The target is a DUF3791 domain-containing protein from Clostridia, or possibly one domain of it: MINEKEMDFVVYCVENLANYINEDSVKVFDLLDENELIEGYILKFYDILHTQGKVWIVEDLVEQLEKSGCDEYVSK

The starting binder is an antibody Fv: VH: EVQLVESGGGLVQPGGSLRLSCAASGFTSNKRNSHWVRQAPGKGLEWVASISPRLGKSYYADSVKGRFTISADTSKNTAYLQMNSLRAEDTAVYYCARDHDDIPPRHLMYYWGQGTLVTVSS VL: DIQMTQSPSSLSASVGDRVTITCRASQSIYDNLAWYQQKPGKAPKLLIYSASSLQSGVPSRFSGSRSGTDFTLTISSLQPEDFATYYCQQYFDDDEIKATFGQGTKVEIK

Predicted structure:
Amino acid sequence: MINEKEMDFVVYCVENLANYINEDSVKVFDLLDENELIEGYILKFYDILHTQGKVWIVEDLVEQLEKSGCDEYVSK
Amino acid sequence: EVQLVESGGGLVQPGGSLRLSCAASGFTSNKRNSHWVRQAPGKGLEWVASISPRLGKSYYADSVKGRFTISADTSKNTAYLQMNSLRAEDTAVYYCARDHDDIPPRHLMYYWGQGTLVTVSS
Amino acid sequence: DIQMTQSPSSLSASVGDRVTITCRASQSIYDNLAWYQQKPGKAPKLLIYSASSLQSGVPSRFSGSRSGTDFTLTISSLQPEDFATYYCQQYFDDDEIKATFGQGTKVEIK
């Protein structure tokens, strides 16, 4: 069962990533979920990830998308 | 073997400009953050600027905002610091620094160059 | 902005002494703190990251710890090569990258 803090963190990650890559939050959630990054990364490593700052998190998630083959959101 | 080599320092008059370069070699990724840190004679370390190639964003200390521009040429694995409207208080050794290719802590200044001296004097 | 208050600004010690240097953050940065060593005329060298993780090649006499917003660098038995200036640096970048260094602690021979 995902607790309230973990759910809040997922929302936090999605919203900040969407803002940084200038994309819709629902679309960003779907993109992360399709690449197994919601449960398989963000929630799996919650204890480590939630202690990092916003910029760190966004850079990390972009790197995870790049590793999953989603290069269209890598800068330039 | 990883190396960072700064260049472009020198003597310049107040109001002048200089462009510093930081050539990187031995890295497996050109997407990690680059930083400039300066140290005035006899003083401590002061962060100046950082660039995130992944986010396409640059960040500056308040003391240099509007006068300095950090940039990167990922094809040359080189970072630059364009310094305009130089003042006497900008006199310092300027170090470039870079995150590690593979280690998760980001924005950690893991690699450092040997520094280049900038002197702003009449 | 996150302020890092480092103390003492300098200290004198003898070879073999236990040396303790502290940094205090003005807000929670979790474990996002690094310690650097700098010798005259040289670039800083990373000693410790994530508050307590020892960088590869750094002697085990160096250690770091955190209690809340207070961070400590300890040298358990000072060696001749340890006379240098030490800096802490926070890297908790919430809204933007803004690295902040402590003022530095110069460790001198007594």

The site is mostly helical. VH faces an acidic patch of Glu59, Asp60, Glu63 and Glu66, while VL meets the stretch from Thr51 to Val55. Binder residues are marked VH or VL, unmarked residues are the target's, and numbering is sequential along each chain.

Every structure and outcome here is a computer prediction, with nothing measured in a lab. Each variant is compared with the parent sequence, the best design up to that point.

## VL I97V

Would VL I97V compromise the binder's hold on the target? Unlikely; the predicted hold stays about the same. Valine rests against Val55 as isoleucine does, so the extra carbon seems dispensable. The parent sequence stays.

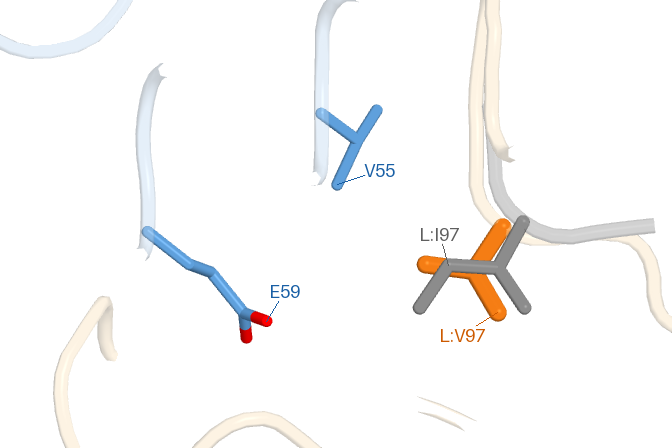
VL I97V beside Val55 and Glu59, with the old side chain gray, the new one orange and target residues blue. The close-ups each come from a single predicted structure, whose polar contacts are dashed; some don't hold up in repeat predictions, and the text doesn't count them.

## VH L55W

How would VH L55W change the interaction? Its predicted strength hardly changes. Leucine touches Tyr20, Val58 and Glu59, whereas tryptophan meets Glu59 and Val62 and hydrogen-bonds to Glu63. The binder shifts, and Glu59 trades hydrogen bonds from VH Asn33 and VH Ser52 for a salt bridge with VH Lys57. Gains and losses apparently cancel, and leucine stays.

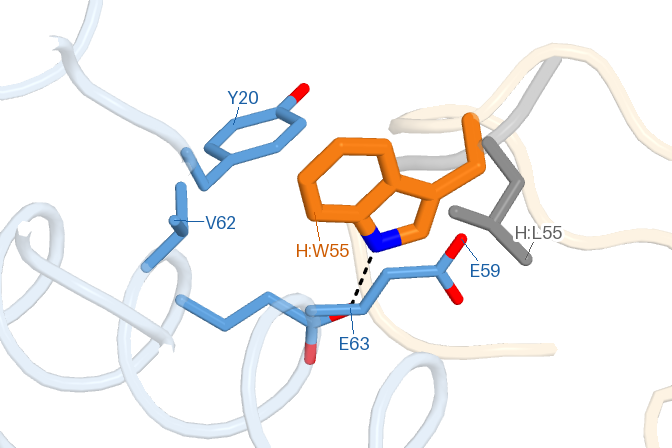
VH L55W near Tyr20, Glu59, Val62 and Glu63, with the old binder overlaid on the new pose.

## VH P105V

How would binding shift if the binder took on VH P105V? It is predicted to weaken. Proline only grazes Trp56, yet the variant cannot be placed reliably. That contact explains little; perhaps the rigid ring shapes CDR-H3. Proline stays.

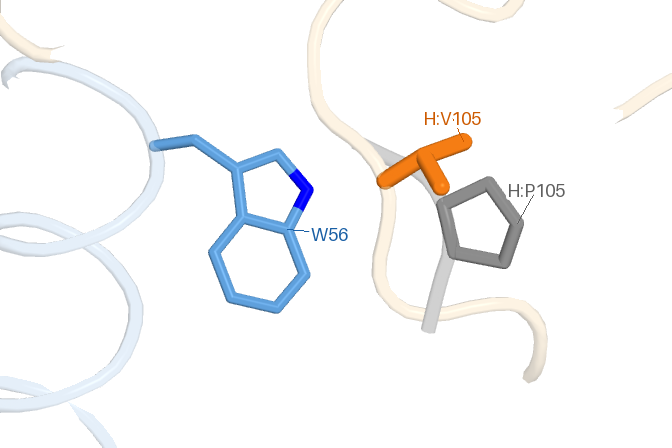
VH P105V near Trp56, overlaid on the parent's pose.

## VH G56D, VH R106H and VL D95R

How does a variant with VH G56D, VH R106H and VL D95R compare with the parent sequence? It is expected to bind more weakly, has no dependable pose, and is dropped. In the parent, VH Gly56 brushes Ser75, VH Arg106 forms salt bridges with Asp60 and Glu63, and VL Asp95 pairs with Lys54. Losing complementary charges could matter, but no single swap can be blamed.

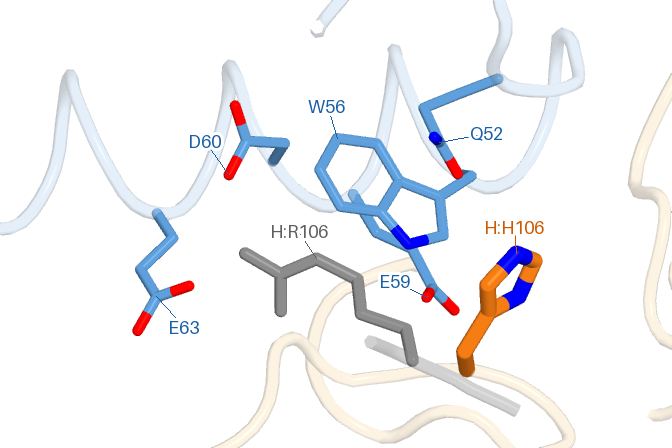
VH R106H near Trp56, Glu59, Asp60 and Glu63, overlaid on the parent's pose.

## VH R106K, VL N32Q and VL F92V

Would VH R106K, VL N32Q and VL F92V together compromise the hold? Yes, the modelled hold loosens and the placement becomes uncertain. Lysine keeps the charge facing Asp60 and Glu63 but lacks arginine's broad tip. Glutamine may overreach asparagine's hydrogen bond to the Thr51 backbone, and valine offers Gln52 and Gly53 less surface. Any could contribute, and none is kept.

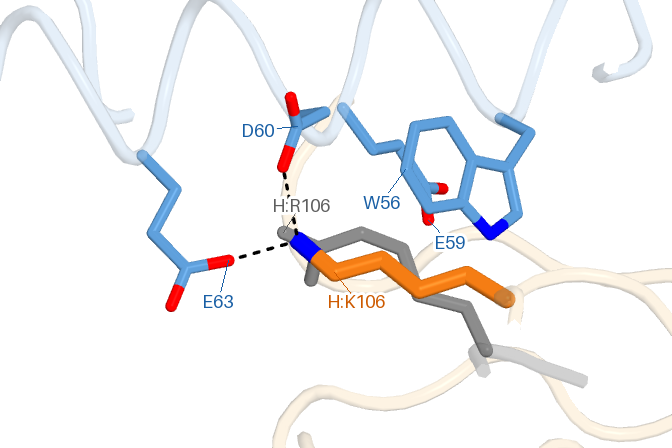
VH R106K near Trp56, Glu59, Asp60 and Glu63.

## VH L55F, VH K57R and VL Y30H

How would VH L55F, VH K57R and VL Y30H change the interaction? They are predicted to weaken it and are discarded. VH Leu55 and VH Lys57 both lie against Tyr20, and VL Tyr30 against Thr51. Two larger side chains might crowd Tyr20, but without a reliable pose the cause remains open.

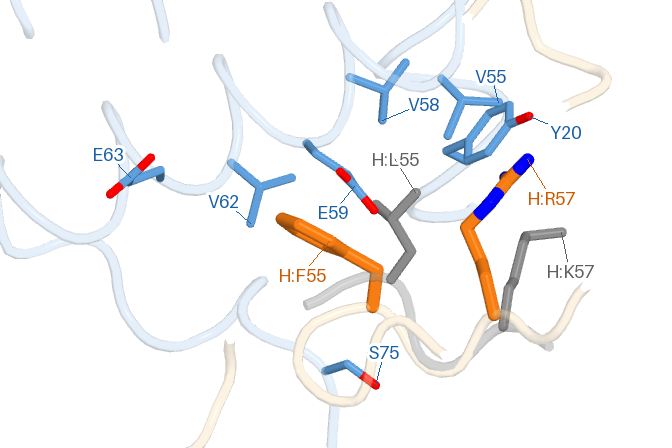
VH L55F and VH K57R near Tyr20, Val58 and Glu59, overlaid on the parent's pose.

## VL D93E

How would binding shift with VL D93E? Little shift is expected. Both residues hydrogen-bond to Lys54 and Val55 backbone to backbone, which plausibly makes side-chain length unimportant. VH Arg106 loses its contact with Glu59, and the parent sequence stands.

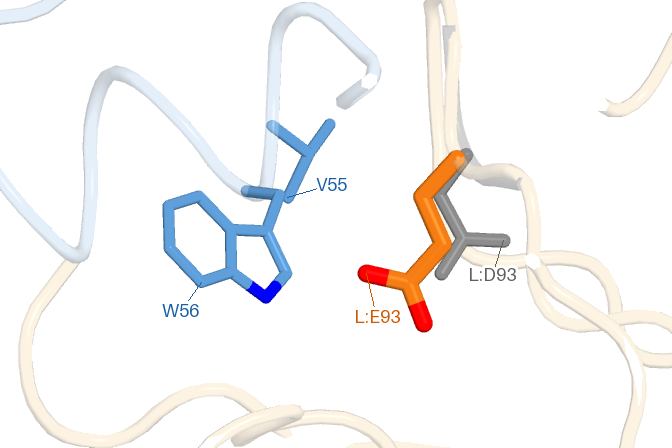
VL D93E near Val55 and Trp56.

## VH R54K

How does the VH R54K variant bind compared with the parent sequence? About equally well, as modelled. Lysine preserves the Glu66 salt bridge and leans on Glu59 and Val62 instead of Glu63, though the backbone bond to Ser75 goes. The trade looks even and is not adopted.

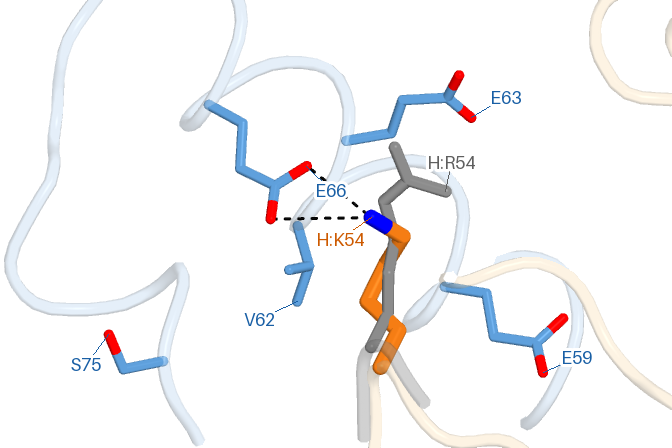
VH R54K near Glu59, Val62, Glu63, Glu66 and Ser75.

## VH K31R, VH R54L and VL D94E

Would VH K31R, VH R54L and VL D94E compromise the hold? Unlikely; the predicted hold tightens. VH Arg31 still touches Val74 and takes over the Glu66 salt bridge, while VH Leu54 nestles against Glu63 and Val74 and retains the Ser75 backbone bond. VL Glu94 keeps its bond to Lys54 but loses those to Tyr12 and Val55. Dividing charge pairing and packing between the VH positions may help. All three swaps enter the parent sequence.

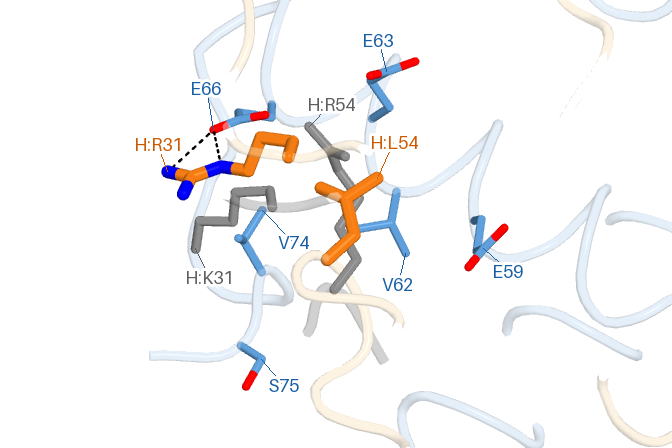
VH R54L and VH K31R near Glu63, Glu66, Val74 and Ser75.

## VL E94D

How would the reversal VL E94D change the interaction? Predicted binding stays about level, although aspartate restores the backbone bond to Val55. The previous gain therefore probably comes from one or both VH swaps. VL Glu94 remains.

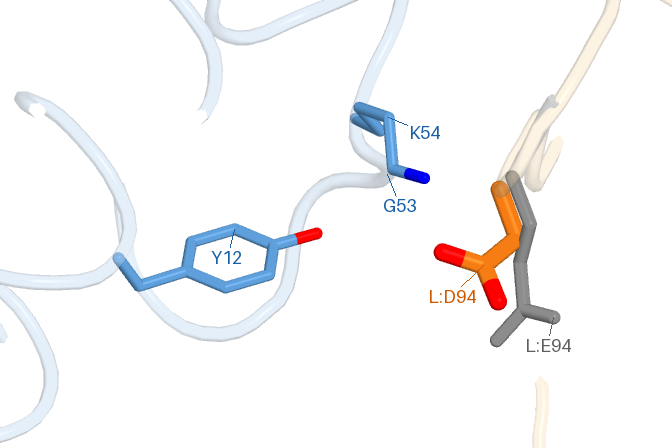
VL E94D near Tyr12, Gly53 and Lys54.

## VH S29Y

How would binding shift if the binder took on VH S29Y? It is predicted to strengthen. Serine makes no lasting contact, whereas tyrosine lies against Glu63 and hydrogen-bonds to Glu66. Its reach and polar tip appear to extend the interface, and it is carried forward.

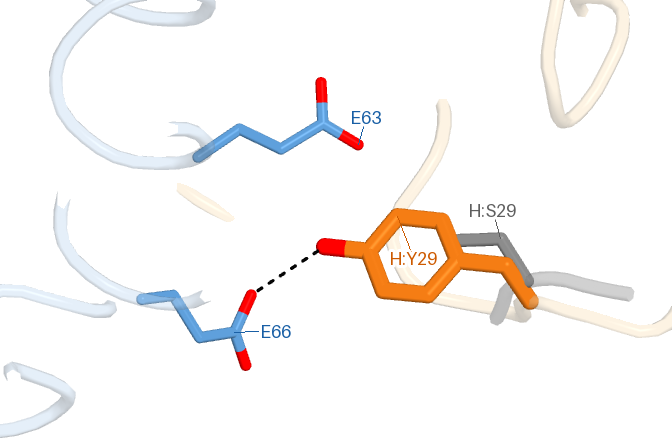
VH S29Y near Glu63 and Glu66.

## VH S52D

How does the VH S52D variant compare with the parent sequence? It is predicted to bind far more weakly, with no trustworthy pose. Serine hydrogen-bonds to Glu59, and aspartate probably replaces that bond with repulsion between two negative charges. Serine stays.

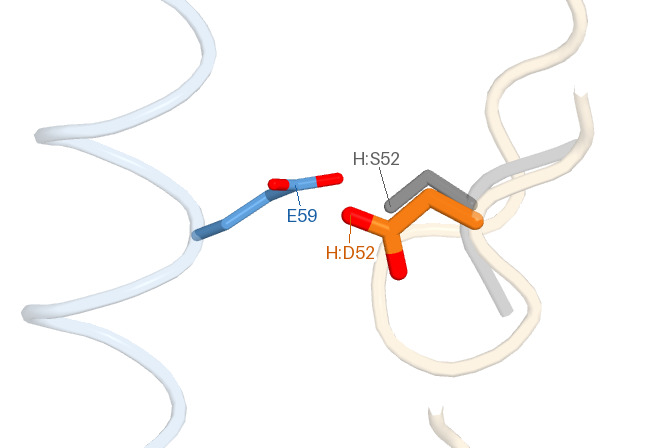
VH S52D near Glu59, overlaid on the parent's pose.

## VH P104E, VL Y30F and VL F92Y

Would VH P104E, VL Y30F and VL F92Y compromise the hold? Yes, the computed hold weakens, so none is kept. VH Glu104 only skims Ile48 and Trp56, losing proline's backbone hydrogen bond to Trp56. VL Phe30 still meets Thr51, and VL Tyr92 touches Gly53 as well as Gln52. Elsewhere, VH Leu54 leaves Glu63 and Val74, and VL Asp93 loses its Lys54 bond, so the cost may be indirect.

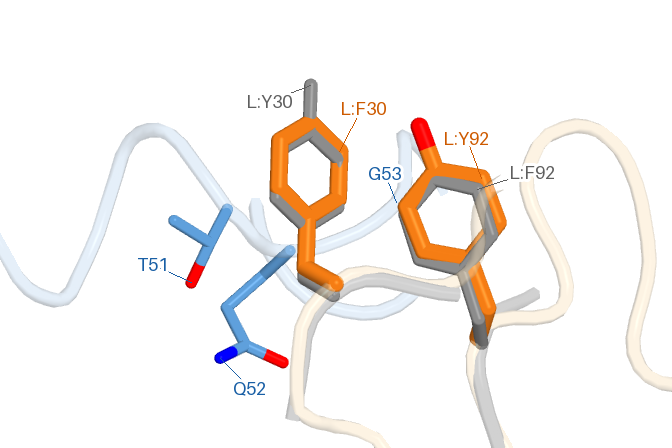
VL F92Y and VL Y30F near Thr51, Gln52 and Gly53.

## VH P104E

How would VH P104E alone change the interaction? Hardly at all in predicted strength, even though glutamate gives up the Trp56 bond and finds no stable partner. The previous loss thus seems to involve the VL swaps, with or without this one. Proline is retained.

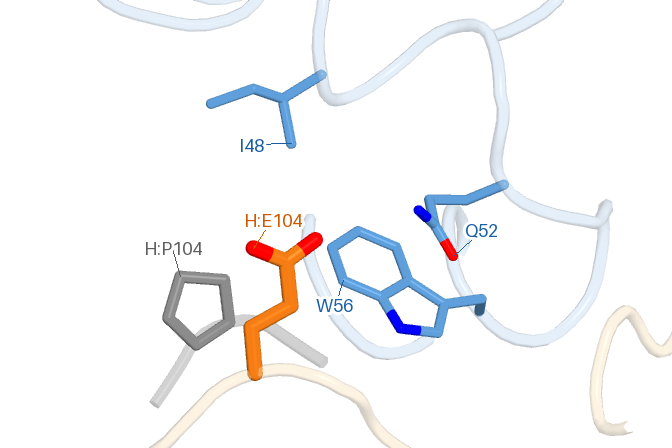
VH P104E near Ile48, Gln52 and Trp56.

## VH N33R

How would binding shift with VH N33R? It is expected to strengthen. Asparagine's hydrogen bond to Glu59 becomes a salt bridge, and arginine also presses against Trp56. VH Tyr29 gains contact with Lys67 and VH Pro104 with Phe45 and Ile48, while VH Arg106 loses packing against Glu59 and Asp60. A positive charge seems well suited here, and the swap is kept.

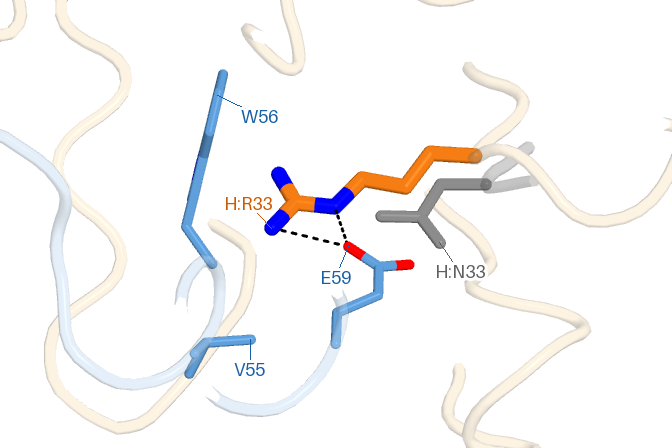
VH N33R near Val55, Trp56 and Glu59.

## VH K57L

How does the VH K57L variant bind compared with the parent sequence? More tightly, by prediction, and it is adopted. Lysine rests on Tyr20 while leucine only brushes it, so direct contact does not explain the gain. Nearby VH Leu55 regains a contact with Val58 lost in the previous step, suggesting that the loop settles better.

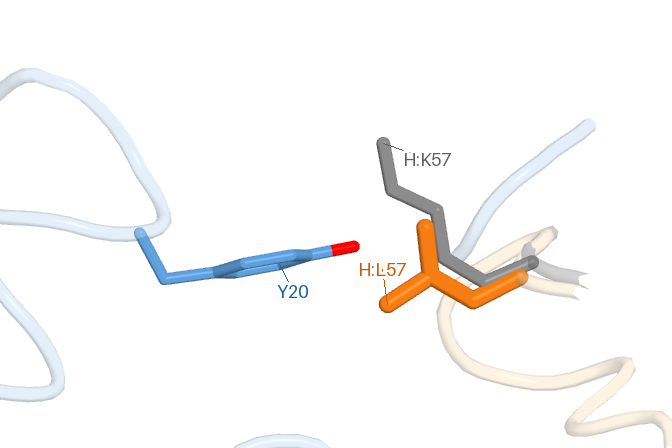
VH K57L near Tyr20.

## What the target asks of a binder

This last variant is the best overall, with a confidently modelled interface and far better predicted binding than the start. It carries VH S29Y, K31R, N33R, R54L and K57L, plus VL D94E: VH: EVQLVESGGGLVQPGGSLRLSCAASGFTYNRRRSHWVRQAPGKGLEWVASISPLLGLSYYADSVKGRFTISADTSKNTAYLQMNSLRAEDTAVYYCARDHDDIPPRHLMYYWGQGTLVTVSS VL: DIQMTQSPSSLSASVGDRVTITCRASQSIYDNLAWYQQKPGKAPKLLIYSASSLQSGVPSRFSGSRSGTDFTLTISSLQPEDFATYYCQQYFDEDEIKATFGQGTKVEIK

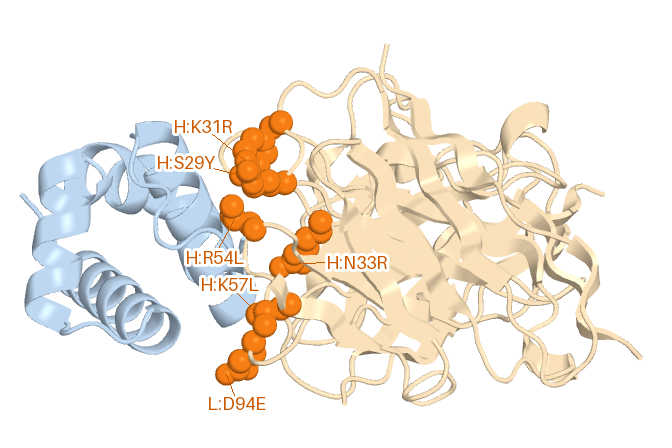
The final complex, with the target pale blue, the binder pale orange and side chains changed from the start as orange spheres.

The predictions favor positive charges and hydrogen-bond donors along the acidic helix: VH Arg33 and VH Ser52 at Glu59, VH Arg32 at Glu63, and VH Arg31 and VH Tyr29 at Glu66. Beside them they favor leucines at VH 54, 55 and 57, the first two covering Tyr20, Val58, Val62 and Val74 between them. VL holds the neighboring stretch through aromatic rings at VL 30 and 92, hydrogen bonds from VL Asn32 and the VL Asp93 backbone, and a salt bridge from VL Asp95 to Lys54.

Conservative swaps at VL 93, 94 and 97 appear tolerated. The predictions argue most strongly against an acid at VH 52, and also against valine in place of VH Pro105. Replacing VH Arg106, VL Tyr30 or VL Phe92 calls for caution, although that evidence comes only from combined swaps.